The target is a transcriptional regulator from Verrucomicrobiota, possibly a single domain of it.

Target sequence: MITLGTTLRCNLPPRHIWVVLSDPQRTGGDILMVNMTSLTEECVDDLCVLGPEDFDLLTHKTTVAYSRHRAGPIAGLQGLIDNGSFSVVKPVARAMLLKILDGARKSPQLPAARKALLG

Starting nanobody, numbered sequentially along the chain: QVQLQESGGGLVQPGGSLRLSCIASGRSVSEFSMGWFRQVPGKERTFVSGISWSDGSTYYVNSVKGRFTISRDRAKNTVYLQMNSLKPEDTAVYYCAAADPYEIKFYWGQGTQVTVSS

Computed backbone of the complex, before any changes:
């Protein structure tokens, strides 16, 4: 069941972790999701930096990639889960989800229309 | 546009080997991550192995580690899956997949049957 905080692994390399940042009951079925990627000096996304101490599926310093967010209807993501493109994994802890949401609200990489999907 | 075509499937005895190939056309696959998935009838398609476009890192599901090797030939736009020490539980349709690492859209081949049976 896809909901706020649903956590996914993309099953093609580099196998990024994605987190759903929308409650589809509130949004009417559209969701926003973001991935986590390696932190580099060139990253434009630096508002939510994470490591293995924050989430045990991470192996190194990581940033939440608000610049590469995806939005769309829940049925689209469900189709990608059903065909094996994504797998549902252990959800991020509530504290981490709130940290990611806080970064999303502050990020200049998310337009206002996308920020309306948060929470 | 990327089109993928698998080959190399077949019938093999337990302990045998097969080499799957996947040729991409349309765009160079050197910019895409590539991988192999497999599907048993009535079950969902599952990840087998993949290779990262950015650094060439390889990934394997635990049940195939040490037996399967993924590689690619950039000049031929081809990815390979060398499957050794095959077991009956490896029987499945094997699908090649490709994606830009910044997209969640996958391109899929039509699949090639691998049957491991006495």
């Amino acid at each position: 069941m896809i909901t706020l905080g649903t956590t996914l692994r993309c099953n093609l390399p580099p196998r990024h972790i994605w987190v759903v940042l929308s409650d589809p009951q509130r949004t009417g079925g559209d969701i926003l999701m973001v991935n986590m990627t390696s932190l580099t000096e060139e990253c434009v996304d630096d508002l939510c930096v994470l490591g293995p101490e924050d989430f045990d599926l991470l192996t190194h310093k990581t940033t939440v990639a608000y610049s590469r967010h995806r939005a769309g209807p829940i049925a689209g993501l469900q189709g990608l889960i059903d065909n094996g493109s994504f797998s549902v994994v252990k959800p991020v802890a509530r504290a981490m989800l709130l940290k990611i949401l806080d970064g999303a609200r502050k990020s200049p990489q998310l337009p206002a229309a996308r920020k309306a999907l948060l929470g | 546009q990327v089109q993928l075509q698998e080959s190399g499937g077949g019938l093999v005895q337990p302990g045998g080997s097969l080499r799957l190939s996947c040729i991409a056309s349309g765009r160079s696959v050197s910019e895409f991550s590539m991988g192999w998935f497999r599907q048993v009838p009535g079950k969902e398609r599952t990840f087998v192995s993949g290779i990262s476009w950015s650094d060439g890192s390889t990934y394997y599901v635990n049940s195939v580690k040490g037996r399967f090797t993924i590689s690619r030939d950039r000049a031929k736009n081809t990815v390979y899956l060398q499957m050794n020490s095959l077991k009956p539980e490896d029987t499945a349709v094997y699908y090649c997949a490709a994606a830009d690492p910044y997209e969640i859209k996958f391109y899929w081949g039509q699949g090639t049957q691998v049957t491991v049976s006495s």

All structures and binding outcomes here are predictions drawn from modelled target–binder complexes, not measurements.

## Step 1: CDR2 and CDR3

The nanobody first received S52->G + A99->D + Y102->T. S52 in CDR2 grazed target P13. In CDR3, A99 grazed target L12, while Y102 rested against target R68 and made a backbone hydrogen bond to R70.

Predicted affinity was much higher, and this became the parent sequence. The pose shifted: D99 formed a salt bridge with target R70, the backbones of binder P101 and E103 hydrogen-bonded to that same arginine, and binder Y59 gained a hydrogen bond to target R15. G52 and T102 made little contact. Pairing an acid with R70 plausibly helped, though the three edits share the credit.

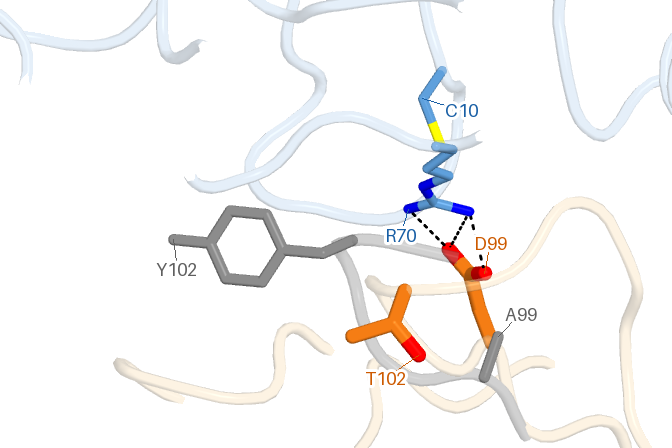
Y102->T and A99->D near target C10 and R70, with the old binder laid onto the new pose; old side chains are gray, new ones orange and target residues blue. Each close-up shows one of several predicted models, with close polar atoms joined by dashes; the discussion ignores those that don't recur across predictions.

## Step 2: Positions 52, 59 and 100

Next came G52->S + Y59->H + D100->E. In CDR2, G52 skimmed target P13, and Y59 lay against P13 and R15, hydrogen-bonding to the latter. D100 in CDR3 only brushed target R70.

The variant ranked about level with the parent sequence, which stayed. S52 packed against P13, H59 kept the tyrosine's packing without its hydrogen bond, and E100 made a backbone hydrogen bond to R70. Small gains and losses may have cancelled.

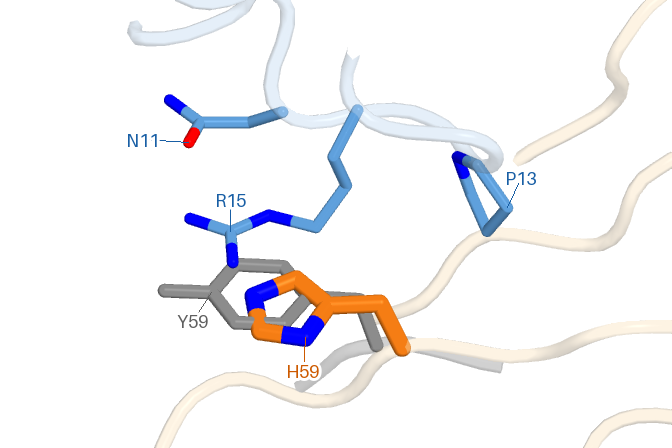
Y59->H with target N11, P13 and R15.

## Step 3: CDR1 and CDR3

In S33->L + E103->Q + I104->L, the CDR1 serine had touched target L12 and hydrogen-bonded to the backbone of P13. E103 had its backbone bond to target R70, and I104 sat in a largely hydrophobic pocket formed by target I31, M33, R70, A71, G72, G76 and L77.

The variant badly underperformed in silico and was dropped. No reliable pose emerged. Leucine cannot supply serine's hydroxyl and branches differently from isoleucine, but the blame cannot be placed on one edit.

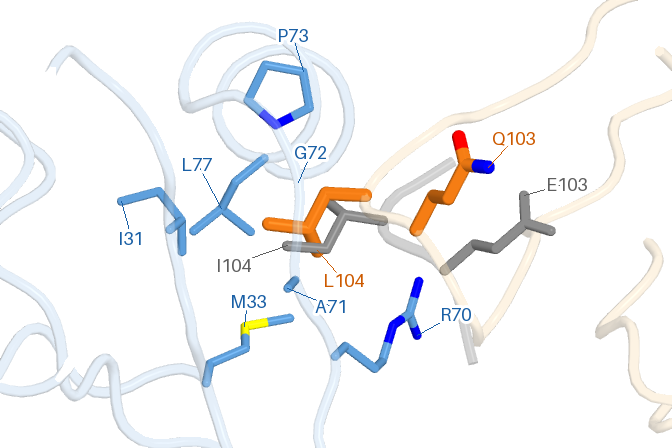
I104->L and E103->Q with target I31, M33, R70 and L77.

## Step 4: Position 52

G52->S was then tried alone, restoring the original serine where glycine made glancing contact with target P13.

The edit was predicted to be harmless but no help, so glycine stayed. Serine again packed against P13. This suggests that the gain in step 1 came from the CDR3 edits.

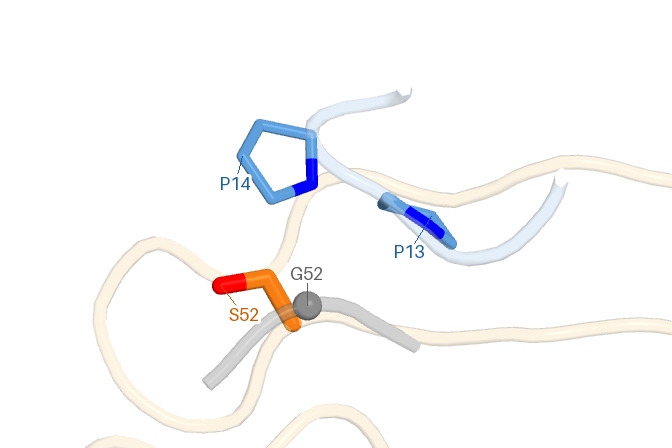
G52->S beside target P13 and P14.

## Step 5: All three loops

G35->D + T58->V + T102->V changed three residues with only faint contacts: G35 in CDR1 with target L12, T58 in CDR2 with target P13, and T102 in CDR3 with target R70.

The combination was predicted to be very harmful and was discarded. The model could not place the binder with confidence. A charge beside the greasy L12 is one suspect, although both valines came with it.

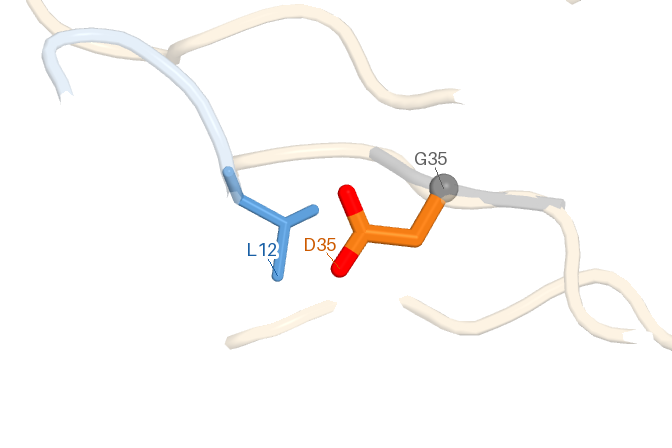
G35->D near target L12, with the variant laid onto the earlier pose.

## Step 6: Positions 57, 103 and 104

The edits were S57->G + E103->D + I104->E. S57 in CDR2 grazed target P13, the backbone of E103 bonded to target R70, and I104 filled the pocket by target I31 and M33.

This design ranked far lower and was set aside. It had no dependable pose. Burying a carboxylate among nonpolar groups is costly, making E104 the likeliest cause of the three.

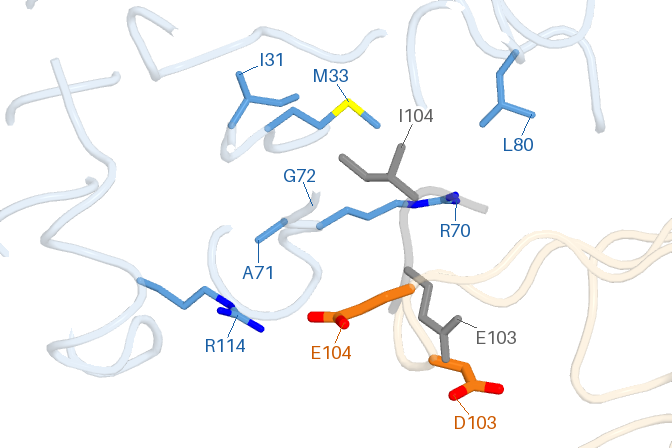
I104->E and E103->D around target I31, M33, R70 and L80, with the variant laid onto the earlier pose.

## Step 7: Position 101

P101->R replaced a CDR3 proline whose backbone hydrogen-bonded to target R70.

The modelled interaction got stronger, and R101 joined the parent sequence. Yet the arginine only skimmed target R68 and R70, so its contacts do not explain the gain. Removing proline's rigid ring may have let the loop settle more comfortably.

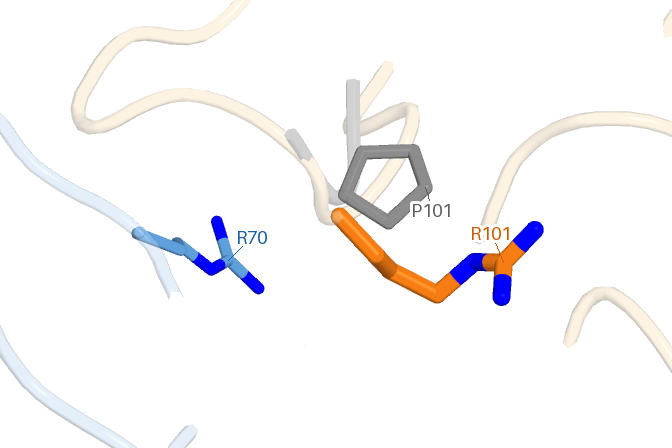
P101->R near target R70.

## Step 8: Position 104

I104->N changed only the residue occupying the pocket between target I31, M33, L77 and their neighbours.

Predicted affinity fell sharply, and isoleucine was kept. No convincing pose was found. Asparagine is similar in size but polar, so this single edit suggests that the interface depends on a well-fitted hydrophobic anchor here.

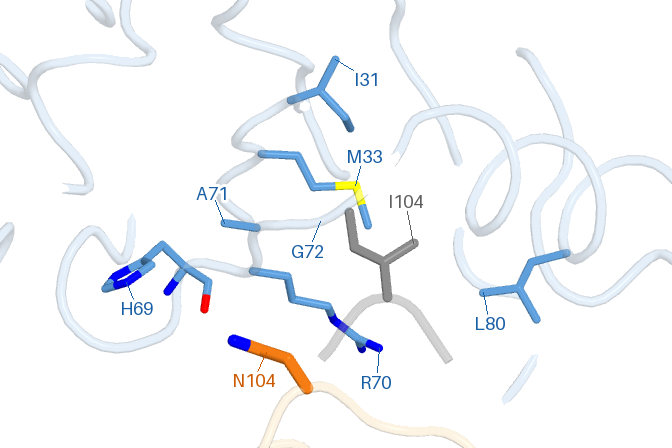
I104->N among target I31, M33, R70 and L80, with the variant laid onto the earlier pose.

## Step 9: Position 33

S33->D altered the binder serine that lay against target L12 and hydrogen-bonded to the backbone of P13.

The variant ranked lower and was not kept. Aspartate still touched L12 but lost the hydrogen bond. Proline's backbone offers only an acceptor, its carbonyl, which a hydroxyl can satisfy and a charged carboxylate cannot. That probably accounts for the loss.

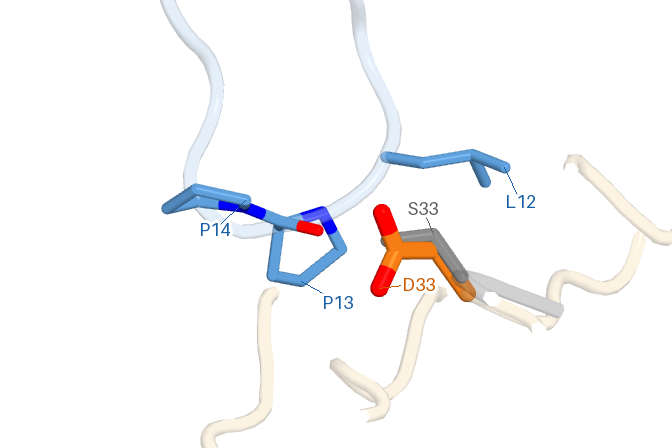
S33->D with target L12, P13 and P14.

## Step 10: Position 102

T102->D put an acid in place of a threonine that just reached target H69 and R70.

Predicted affinity hardly moved, leaving the parent sequence unchanged. Aspartate made the same marginal contacts and no salt bridge, apparently sitting too far out for its charge to matter.

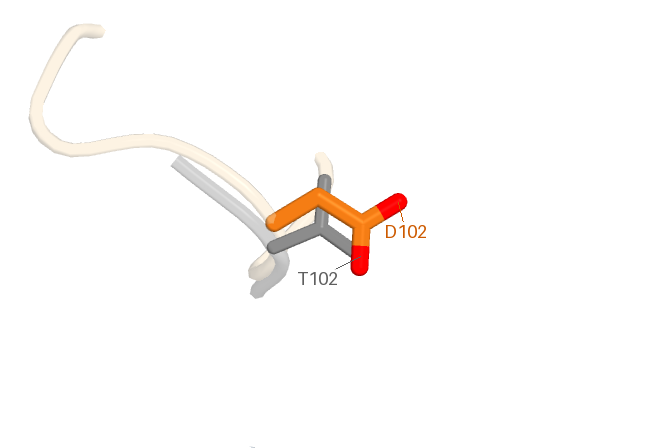
T102->D, with no target residue close enough to be drawn.

## Step 11: Positions 104 and 106

I104->P + F106->D changed two hydrophobic CDR3 residues. I104 occupied its pocket, while F106 lay across target L12, L80 and S85.

The pair severely underperformed in silico and was abandoned, with no trustworthy pose. Proline would fill the pocket poorly and constrain the loop, and aspartate would bring charge near two leucines. Either could have contributed.

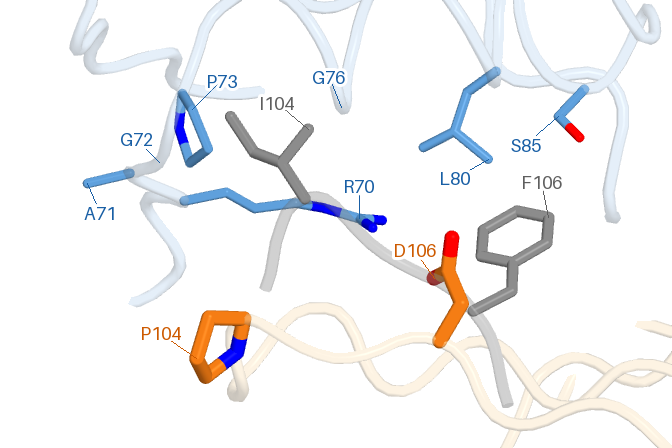
I104->P and F106->D near target R70, G76, L80 and S85, with the variant laid onto the earlier pose.

## Step 12: Positions 99 and 102

In D99->W + T102->D, the outgoing aspartate had touched target L12 and formed the salt bridge with R70. T102 had only grazed target H69 and R70.

The modelled interaction got much weaker, so both edits were dropped. W99 packed against L12 and hydrogen-bonded to the backbone of target P13, and D102 paired with target R68. However, the R70 bridge was gone, the pose shifted, and binder I104 lost touch with target I31 and A71. Since T102->D alone was neutral, the tryptophan was probably responsible.

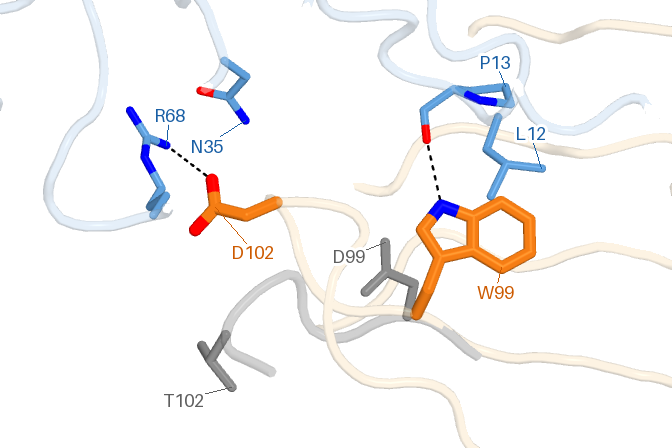
T102->D and D99->W with target L12, P13, N35 and R68, with the old binder laid onto the new pose.

## Step 13: Positions 35, 101 and 106

Next was G35->R + R101->I + F106->Y. G35 had brushed target L12, R101 had brushed target R68 and R70, and F106 had rested on target L12, L80 and S85.

The design ranked far below the parent sequence and went no further. Its pose was too uncertain to read. A long, charged arginine may not fit where glycine sat, but the other edits cannot be cleared.

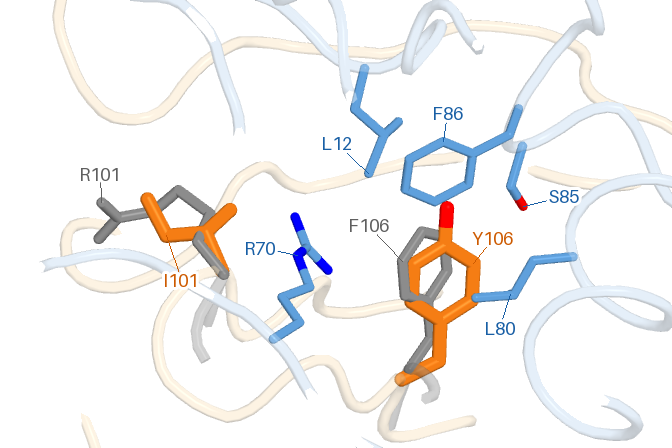
F106->Y and R101->I near target L12, R70, L80 and S85, with the variant laid onto the earlier pose.

## Step 14: Position 35

G35->A added a methyl group to the CDR1 glycine just within reach of target L12.

This was predicted to make little difference, and glycine remained. Alanine packed against L12, while binder framework residue F37 lost contact with target S85. There seemed to be room for a small nonpolar group, without net benefit.

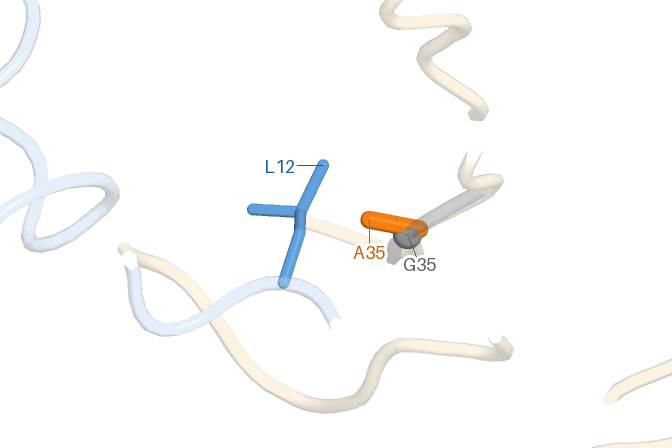
G35->A beside target L12.

## Step 15: Position 106

F106->N swapped the aromatic ring lying on target L12, L80 and S85 for a small amide.

The variant performed about as well in silico and was not adopted. Asparagine gave up the packing but hydrogen-bonded to S85, and binder S33 lost contact with L12. The new bond may have compensated; either way, the ring appeared dispensable.

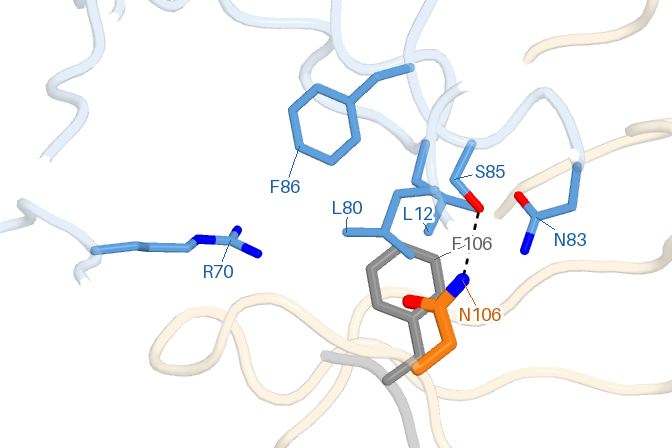
F106->N with target L12, L80, N83 and S85.

## Step 16: A return to CDR1

G35->S placed a serine at the glycine that skimmed target L12.

Predicted affinity was far lower, and the edit was rejected. As with alanine, the side chain packed against L12 and binder F37 lost target S85, so the contacts do not explain the difference. Perhaps the hydroxyl was buried without a hydrogen-bonding partner.

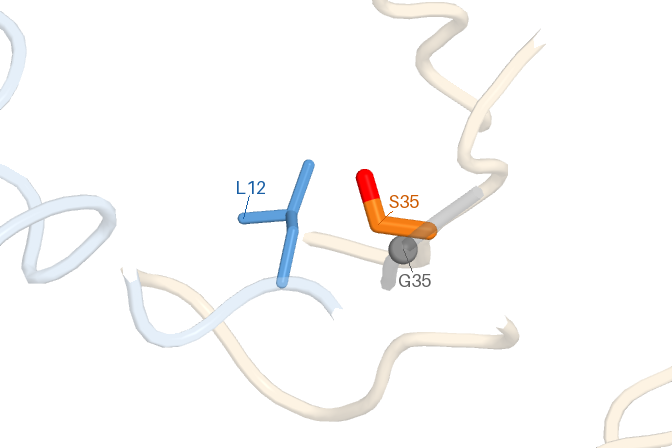
G35->S beside target L12.

## Step 17: Positions 103 and 106

E103->Q + F106->L neutralised the glutamate whose backbone bonded to target R70 and shortened the side chain covering target L12, L80 and S85.

The pair was predicted to be helpful and entered the parent sequence. Q103 kept the backbone bond, which needs no side-chain charge, and L106 packed only against L80. Binder S33 lost contact with L12, and binder F37 with S85. These reduced contacts offer no clear reason for the gain, and neither edit was tested alone.

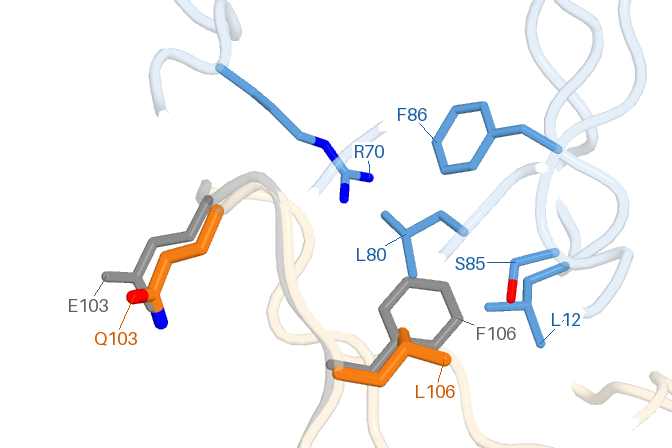
E103->Q and F106->L with target L12, R70, L80 and S85.

## Step 18: Positions 52 and 102

G52->L + T102->W added bulk at two lightly engaged sites, G52 by target P13 and T102 by target H69 and R70.

The ranking was essentially unchanged, as was the parent sequence. L52 packed against target P13 and P14, and W102 against target R68. Binder R101 gained contact with P14 but also came close to the like-charged R68. That repulsion may have offset the packing, or these peripheral contacts may simply count for little.

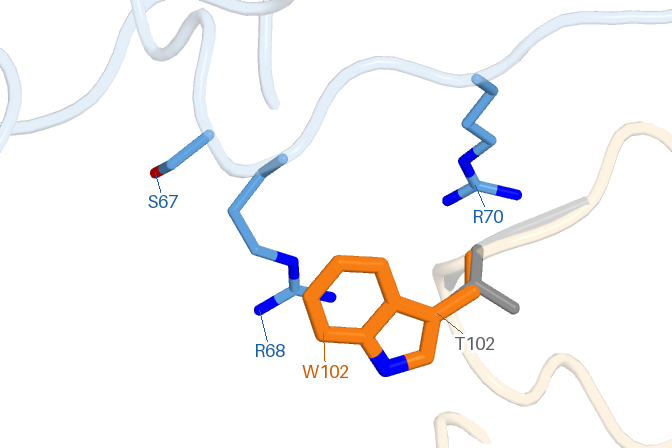
T102->W near target S67, R68 and R70.

## Step 19: Position 99

D99->Y replaced only the aspartate that touched target L12 and paired with R70.

The edit was predicted to be strongly harmful, and aspartate stayed. Tyrosine packed against target C10 and L12, but the salt bridge vanished. Binder I104 moved off target I31, A71 and G72 toward W18 and F86. As with tryptophan, an aromatic ring here apparently both removed the charge pair and unseated the anchor.

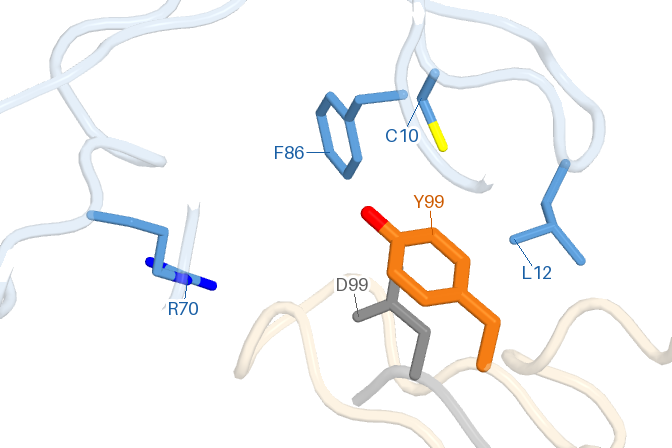
D99->Y with target C10, L12, R70 and F86.

## What the target wants

The best design came from step 17 and carried S52->G + A99->D + P101->R + Y102->T + E103->Q + F106->L. It ranked far above the starting nanobody, with a confidently predicted interface.

Final sequence: QVQLQESGGGLVQPGGSLRLSCIASGRSVSEFSMGWFRQVPGKERTFVSGIGWSDGSTYYVNSVKGRFTISRDRAKNTVYLQMNSLKPEDTAVYYCAADDRTQIKLYWGQGTQVTVSS

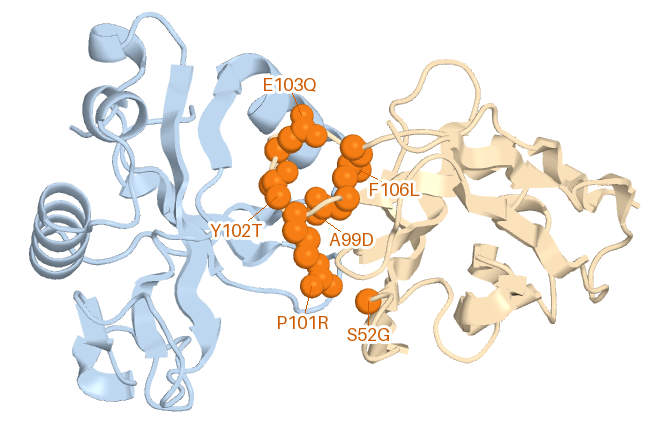
The whole final complex, with the target pale blue, the binder pale orange and side chains that differ from the start shown as orange spheres.

The predictions favor two CDR3 features above all: isoleucine at 104, seated in the pocket by target I31, M33 and L77, and aspartate at 99, paired with target R70. Binder Q103 holds that arginine through its backbone. Arginine was preferred to proline at 101, and in the final model it hydrogen-bonded to the backbone of target P13, as did binder S33, where a small donor seems best.

Around this core, binder Y59 lay against target N11, P13 and R15, though a variant with histidine there was tolerated. The framework contributed too, with binder F37 on target N83, and binder F47 on target N11, L12 and G84 while making a backbone bond to N83. Binder position 106 accepted phenylalanine, asparagine or leucine, and positions 52 and 102 took varied side chains with little predicted effect.

The predictions argue against polar residues at binder position 104, aromatics at 99, an acid at 33, and anything beyond glycine or alanine at 35. Extra contacts did not make up for losing the salt bridge and disturbing the hydrophobic anchor.